# Shaping a nanobody against a DUF2283 protein

An aspartate sits on a helix of the target, its charged side chain flanked by tyrosines, a leucine and a valine. The target is a DUF2283 domain-containing protein from Thermococci, possibly just one domain of it, and the binder is a nanobody of 121 residues.

Target sequence: MEIIIDKFKPKVTRPFKRKNEYWVKLIDEKEGEFIMKFKTPLEAEDAIYGLLDLQVYGGKVKLKVREGNVIEDLEVLELYKPSAKELVDEYFTD

Starting nanobody: DVQLQESGGGSVQAGGSLTLSCTASGLTFSGYLMGWYRQAPGKERELIATISRRGFTTYKDSVQGRFIITRDNTGDNTKSTVTLQMNRLKPEDTAVYYCNTLDGFTGTNTWGQGTRVTVSS

Modelled complex:
Amino acid sequence: MEIIIDKFKPKVTRPFKRKNEYWVKLIDEKEGEFIMKFKTPLEAEDAIYGLLDLQVYGGKVKLKVREGNVIEDLEVLELYKPSAKELVDEYFTD
Amino acid sequence: DVQLQESGGGSVQAGGSLTLSCTASGLTFSGYLMGWYRQAPGKERELIATISRRGFTTYKDSVQGRFIITRDNTGDNTKSTVTLQMNRLKPEDTAVYYCNTLDGFTGTNTWGQGTRVTVSS
């Protein structure tokens, strides 16, 4: 099933092992919880840097989803650019 | 532990150019977002440019088009080099420039000690 989410800004977890796979959860306040599955920890780590771009900036995405919430493919259609003030207010206040 | 070292500061006349460099080591996801802040005397520290590990950039409006941030992640995954090319410098750009990292999971910031830039009219 393909869906488009106009503003996707999930919290991304570190990879965790389940059986012989490596899973990453994506938790969005509006859209709920999704899972991406990887065969190796390196594949999960490589993917995470792109997912962190979504966590920090937010974006428009196209998802291919199976079994309710398992992402088989994630395409970033657009990353949003926050103002310097928005970045400071969210991430650099300490 | 993350270590940051800035270099490239100095004095230049207005209209000139400088290149700042920041070498980072000890990175994990702690080096996800890197950037430059500056602080002029008597003013608050301000964010001027950021670059994500995948190369997504942001700029403060006052430096957009004059400053260029780039990032080199080649070699060891625990290391990165971030460069700030500063063109068409103005006396108002005089400040101490700080390199910064942001951890993508914890939100923890790490700061360098700064490098001074002086722009004379």

Every structure and outcome here comes from a prediction model, and no binding has been measured. Numbering runs sequentially along each chain and follows no antibody scheme.

At the start, the nanobody's CDR1 and CDR2 loops meet the target helix around D53. CDR3 reaches both the target's V12–R14 loop and its Y91 and F92. Each candidate is made from the best design so far, called the parent, and compared with it. All substitutions are in the nanobody.

## CDR2 beside the helix

Problem: What does S52→G in CDR2 do?

Solution: The candidate comes out far behind in the prediction. In the parent, S52 forms a hydrogen bond with the target's D53, whereas with glycine the model cannot place the nanobody reliably. Losing the hydroxyl probably deprives that carboxylate of a partner, and glycine may also loosen the loop.

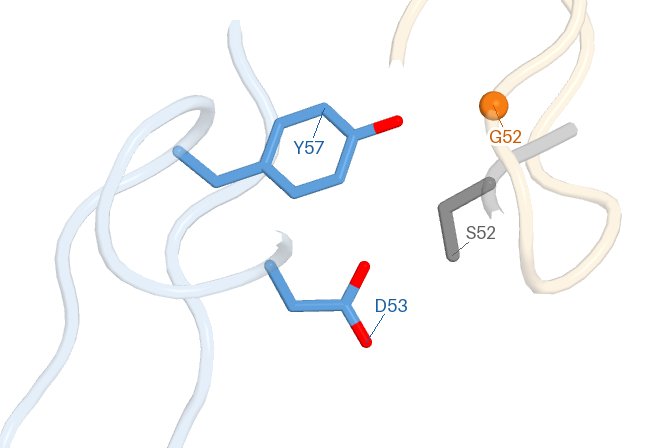
S52→G beside the target's D53 and Y57, with the old side chain gray, the new one orange and target residues blue. Dashes in these pictures mark polar contacts in a single prediction; the text goes by what most predictions agree on, which may be fewer bonds.

Problem: How do F56→R in CDR2 and G107→R in CDR3 fare together?

Solution: This is a much poorer predicted binder. The parent's F56 rests against the target's Y57, L79 and K81, while G107 only grazes target Y91. No dependable complex emerges. Arginine beside K81 could be unfavorable, but either substitution might be responsible.

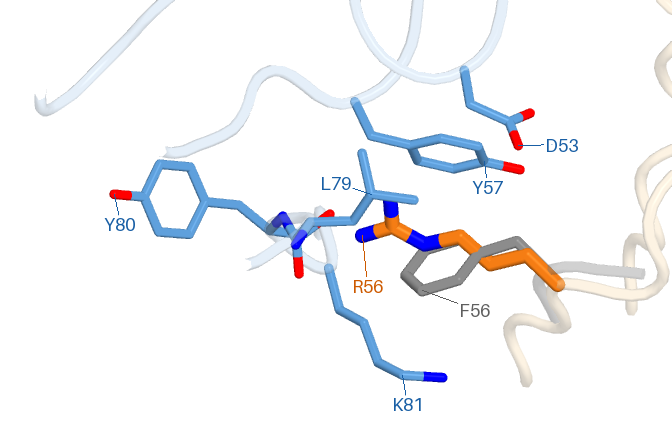
F56→R, overlaid on the parent's pose, with target D53, Y57, L79, Y80 and K81.

## CDR1 and CDR3

Problem: What follows from F29→Y in CDR1 with N109→H in CDR3?

Solution: The candidate is expected to be a stronger binder and becomes the parent, carrying both substitutions forward. Y29 keeps the phenylalanine's contacts with target I48 and Y49, though not with E45. H109 stays against target F92 but gives up the asparagine's hydrogen bond to the Y91 backbone.

Elsewhere in the nanobody, Y32 gains contact with target Y49, and N100 loses contact with F92. Closer aromatic packing may help, but neither substitution can be credited alone.

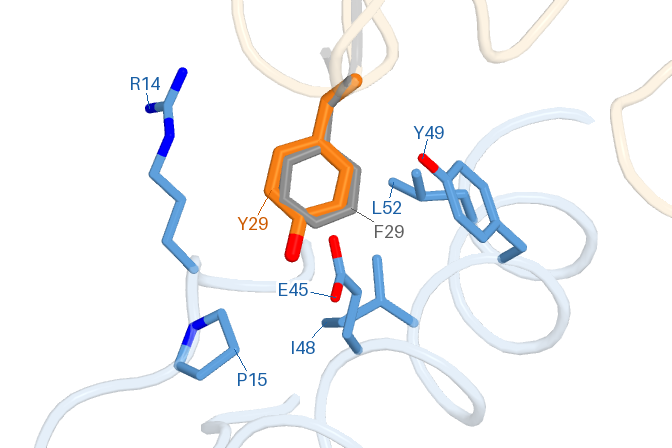
F29→Y among target R14, P15, E45, I48, Y49 and L52.

Problem: What happens with Y32→F in CDR1?

Solution: A far weaker binder is predicted. Y32 lies against the target's Y49, L52, D53 and V56 and forms a hydrogen bond with D53. With phenylalanine, the binding arrangement becomes uncertain. Only the hydroxyl is removed, which suggests that a ring needs a polar partner for the aspartate to fit here.

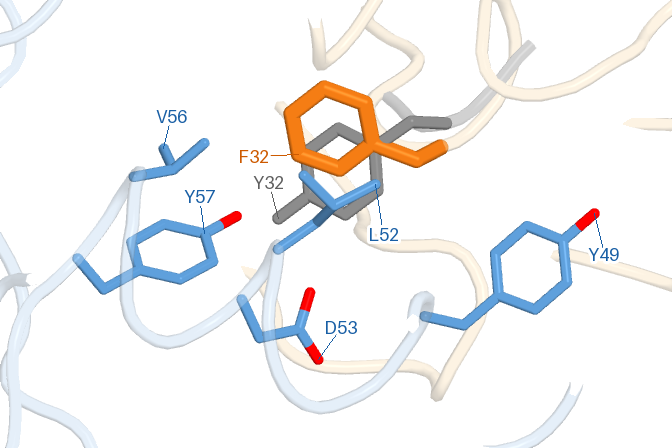
Y32→F with target Y49, L52, D53, V56 and Y57.

Problem: How does L33→Y in CDR1 combine with F105→M in CDR3?

Solution: The pair falls well behind in the prediction. The parent's L33 only brushes target Y57, but F105 nestles among target V12, T13, R14, I48 and L52. The model settles on no clear placement. Flexible methionine may fill that pocket less well than a flat ring, or tyrosine may crowd position 33.

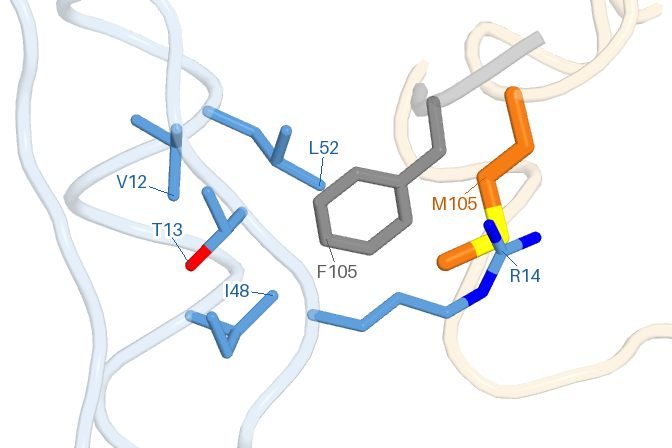
F105→M, overlaid on the parent's pose, with target V12, T13, R14, I48 and L52.

## Along the helix and the neighboring strand

Problem: What comes of L33→I in CDR1 with R54→W in CDR2?

Solution: Predicted binding is much weaker. In the parent, R54 lies along target Y49 and G50 and forms a hydrogen bond with the D46 backbone, while L33 scarcely reaches Y57. The candidate has no trustworthy docked structure. Tryptophan replaces a flexible, charged side chain with a rigid one, a plausible cause, although isoleucine's branching could also matter.

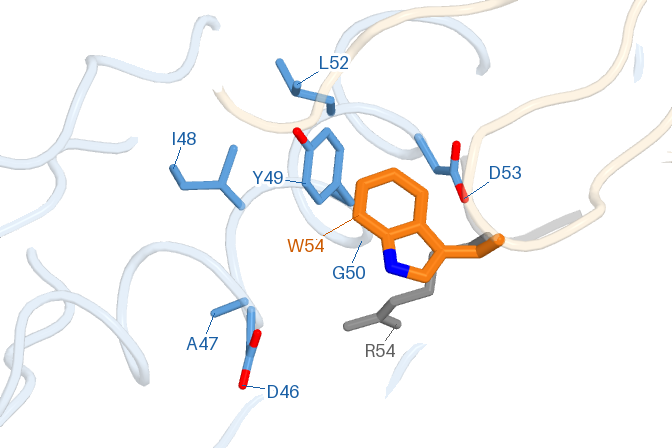
R54→W, overlaid on the parent's pose, with the target stretch from D46 to D53.

Problem: What is the effect of Y32→H?

Solution: The candidate trails the parent by a wide margin in the prediction. Histidine keeps a hydrogen bond to target D53 and still touches L52 and D53, but loses Y49 and V56. The nanobody's T57 also loses its backbone hydrogen bond to target K81. Taken with Y32→F, this suggests that the position needs both tyrosine's hydroxyl and its larger ring.

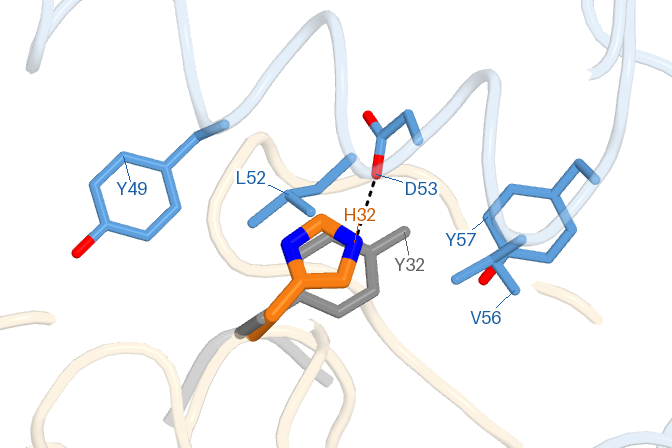
Y32→H with target Y49, L52, D53, V56 and Y57.

Problem: How does F56→R do alone?

Solution: It gives a much poorer predicted binder. Arginine retains the contacts with target Y57 and L79 but loses K81. The nanobody's T58 gains contact with target A84, while R54 loses its hydrogen bond to the D46 backbone. A neutral ring probably suits this patch, where it can lie along the lysine's carbon chain without bringing like charges together.

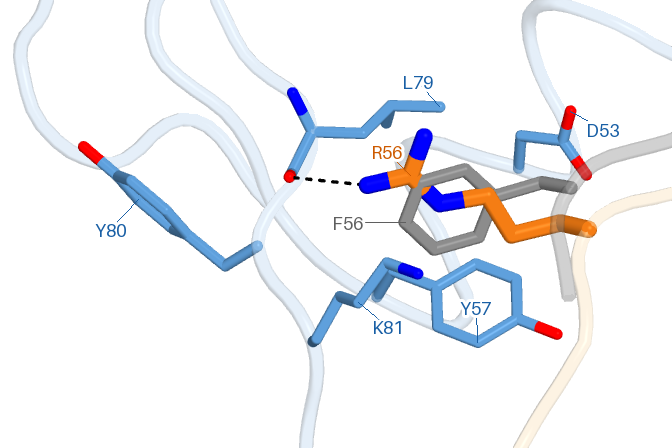
F56→R with target D53, Y57, L79, Y80 and K81.

Problem: What results from Y29→L with F56→G?

Solution: The candidate is expected to be a far weaker binder. The parent's Y29 covers target I48 and Y49, and F56 covers Y57, L79 and K81. With both rings gone, the model finds no convincing fit. Lost packing is a likely reason, though the share of each position is unknown.

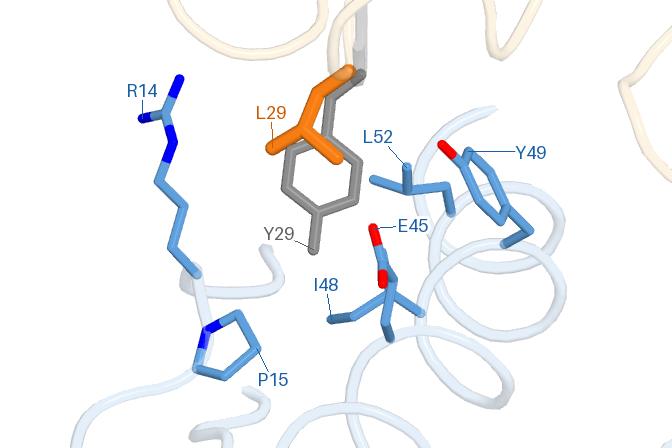
Y29→L, overlaid on the parent's pose, with target R14, P15, E45, I48, Y49 and L52.

## The pocket beside the V12–R14 loop

Problem: How does S52→R pair with F105→I?

Solution: This candidate lands far behind in the prediction. It replaces both the serine bonded to target D53 and the ring lodged between the V12–R14 loop and the helix, and its position on the target is unresolved. Arginine could complement D53 in charge but may be too long for the space. Isoleucine may match the pocket's shape poorly.

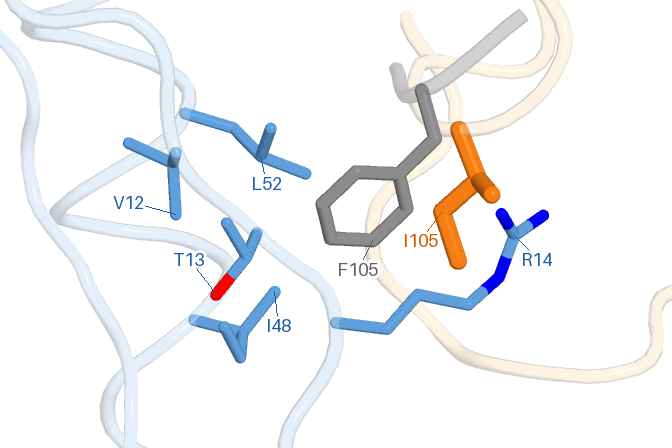
F105→I, overlaid on the parent's pose, with target V12, T13, R14, I48 and L52.

Problem: What do R53→Q in CDR2 and F105→S do together?

Solution: They make a much poorer predicted binder. The parent's R53 leans on target Y49, and F105 occupies the pocket. No reliable complex is obtained. Serine would leave much of the hydrophobic space empty, and glutamine removes a positive charge beside an aromatic ring, so both could contribute.

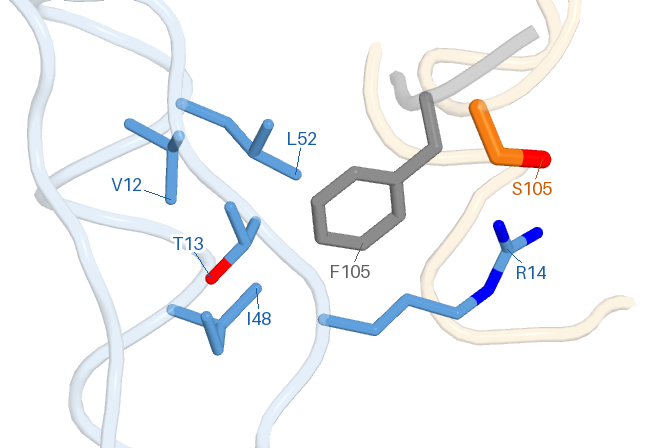
F105→S, overlaid on the parent's pose, with target V12, T13, R14, I48 and L52.

## The surfaces around target Y49 and F92

Problem: What happens when R53→W accompanies R54→Y?

Solution: A much weaker binder is expected. Yet W53 still touches target Y49, and Y54 keeps the contacts with Y49 and G50 and the hydrogen bond to the D46 backbone. The contacts do not explain the drop. Removing two positive charges near the acidic D46 and D53 is one possibility.

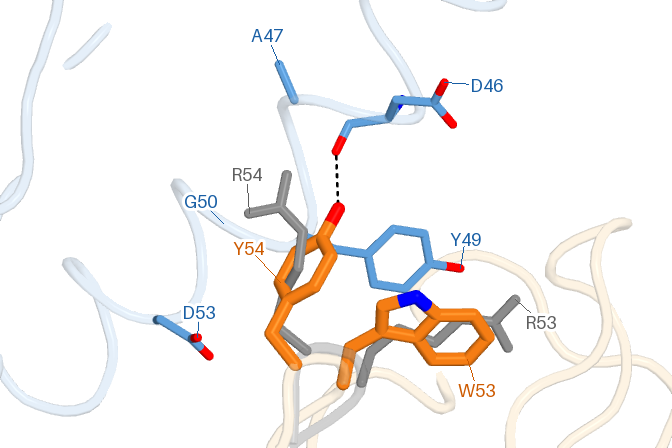
R53→W and R54→Y with target D46, A47, Y49, G50 and D53.

Problem: How does L102→T in CDR3 fare?

Solution: It comes out ahead in the prediction, and T102 joins Y29 and H109 in the new parent. Leucine contacts target Y91, whereas threonine contacts F92. The shorter, partly polar side chain may let CDR3 settle more comfortably, although the exchange of contacts does not establish why.

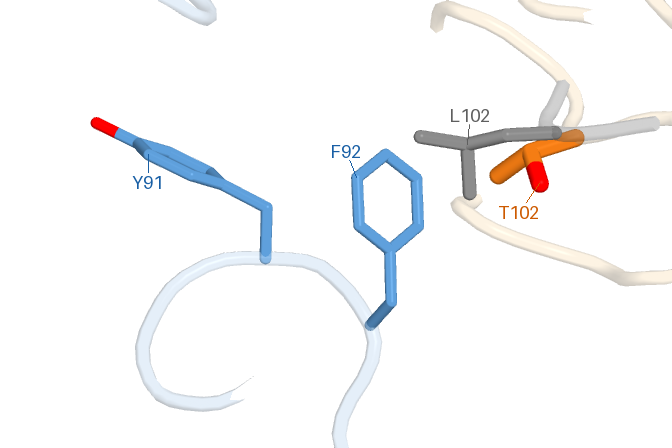
L102→T beside target Y91 and F92.

Problem: What does R54→Y do alone?

Solution: The result is a far poorer predicted binder. R54 lies against target Y49 and G50 and bonds to the D46 backbone, but with tyrosine the model is unsure where the nanobody sits. Every candidate with an aromatic residue here falls behind, which points to a need for arginine's charge or flexibility.

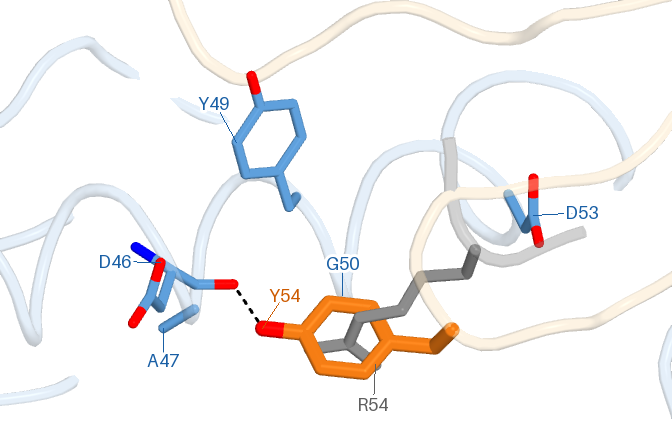
R54→Y with target D46, A47, Y49, G50 and D53.

## The pocket and the CDR1 face of the helix

Problem: What is the effect of F105→S alone?

Solution: Predicted binding weakens sharply. The parent's ring touches target V12, T13, R14, I48 and L52, and the serine version yields no credible arrangement. This isolates position 105, whose large hydrophobic side chain appears to anchor CDR3.

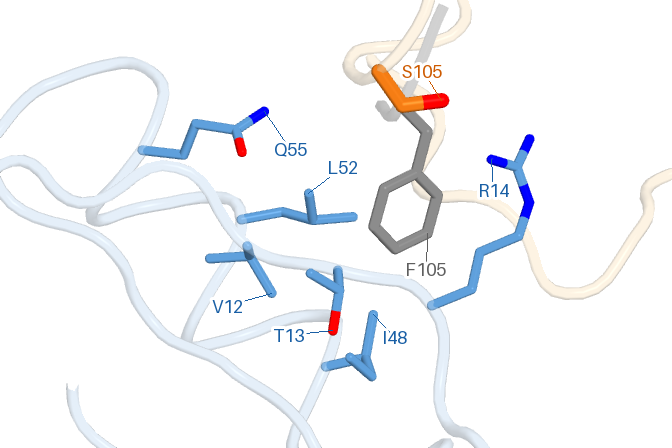
F105→S, overlaid on the parent's pose, with target V12, T13, R14, I48, L52 and Q55.

Problem: How does Y29→F fare with T58→N in CDR2?

Solution: The candidate comes out behind in the prediction. F29 touches target E45, I48 and Y49, just as Y29 does in this parent. N58, like threonine, only skims target Y57, P82 and L87, and also grazes K81. The nanobody's T28 gains a backbone hydrogen bond to target Y49. These contacts explain neither the decline nor which substitution causes it.

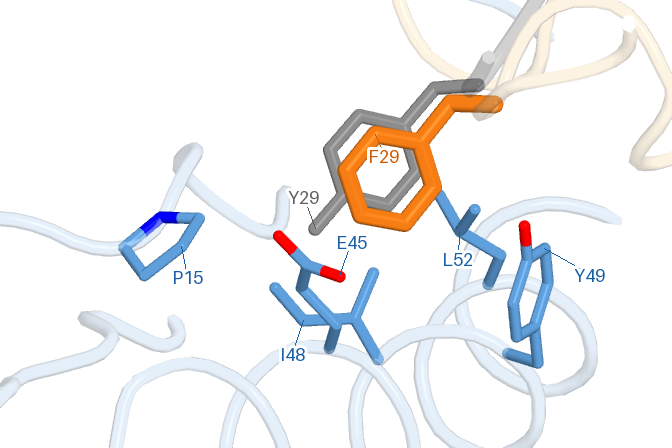
Y29→F with target P15, E45, I48, Y49 and L52.

Problem: What follows from Y29→K with R53→G?

Solution: This is expected to be a much weaker binder. K29 forms a salt bridge with target E45 but loses I48 and Y49, and G53 hardly reaches Y49. The nanobody's Y32 also loses a hydrogen bond to the target's L52 backbone. The new charge pair apparently cannot make up for the lost packing.

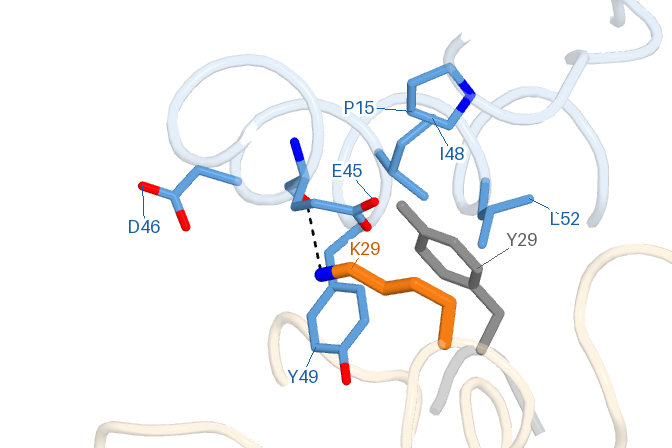
Y29→K with target P15, E45, D46, I48, Y49 and L52.

Problem: What comes of Y32→K with G104→F in CDR3?

Solution: The prediction puts the pair far behind. In this parent, Y32 covers target Y49, L52, D53 and V56, with hydrogen bonds to the D53 side chain and the L52 and D53 backbone. The backbone of G104 bonds to target Q55. The candidate cannot be placed with confidence. Lysine lacks tyrosine's flat surface, and phenylalanine may crowd the turn at 104.

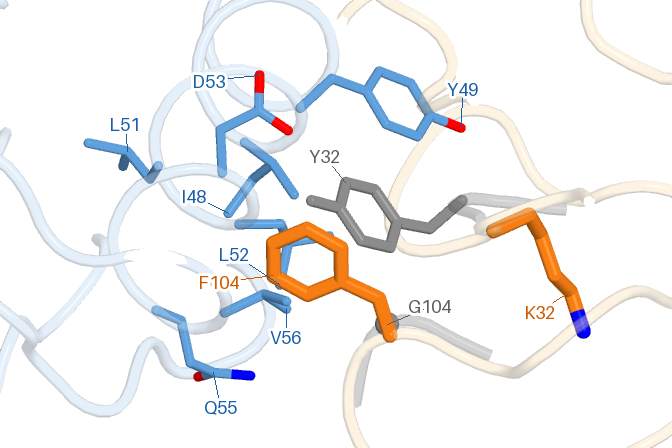
Y32→K and G104→F, overlaid on the parent's pose, with target I48, Y49, L51, L52, D53, Q55 and V56.

Problem: How does Y32→Q do?

Solution: It is a far poorer predicted binder. No well-defined complex forms to replace tyrosine's packing and hydrogen bonds around target D53. Glutamine can donate hydrogen bonds but has no ring, again suggesting that this position needs both.

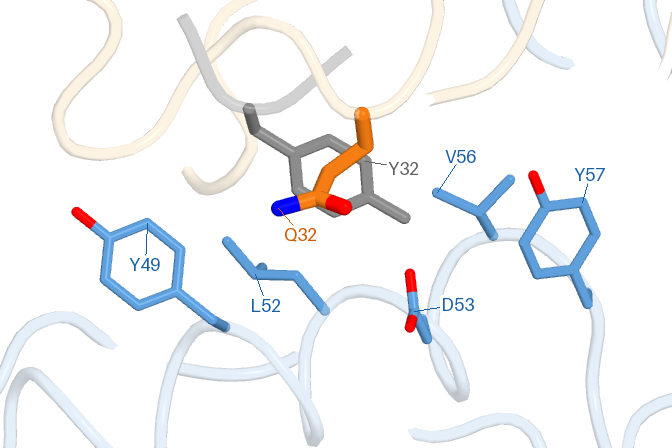
Y32→Q with target Y49, L52, D53, V56 and Y57.

## What this target wants from a binder

The best design carries F29→Y, L102→T and N109→H. It comes out far ahead of the starting nanobody in the prediction, with moderate confidence in its modelled interface.

Final nanobody: DVQLQESGGGSVQAGGSLTLSCTASGLTYSGYLMGWYRQAPGKERELIATISRRGFTTYKDSVQGRFIITRDNTGDNTKSTVTLQMNRLKPEDTAVYYCNTTDGFTGTHTWGQGTRVTVSS

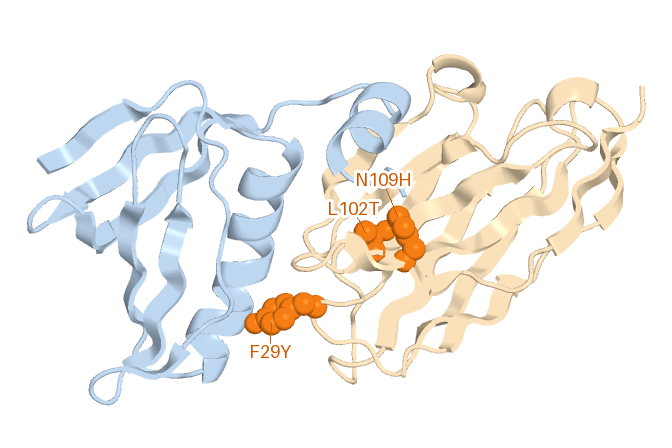
The whole final complex, with the target pale blue, the nanobody pale orange and the side chains that differ from the start as orange spheres.

Around target D53, the predictions favor tyrosine at nanobody position 32, combining packing with hydrogen bonds, and a small hydroxyl-bearing serine at 52. They favor phenylalanine at 105 for the pocket between the V12–R14 loop and the helix, and at 56 for the patch around Y57, L79 and K81. Flexible, positive arginine is preferred at 54, beside target D46.

Near target F92, threonine at 102 is favored over leucine. Y29 against target I48 and Y49 and H109 against F92 are supported only as a pair. The nanobody's L33, R53 and G104 are reasonable to keep, though none is tested alone.

The predictions argue against trading the interface rings for small or charged side chains, putting aromatics at 54, or giving up packing for a salt bridge. Even removing the single hydroxyl of Y32 carries a large predicted cost.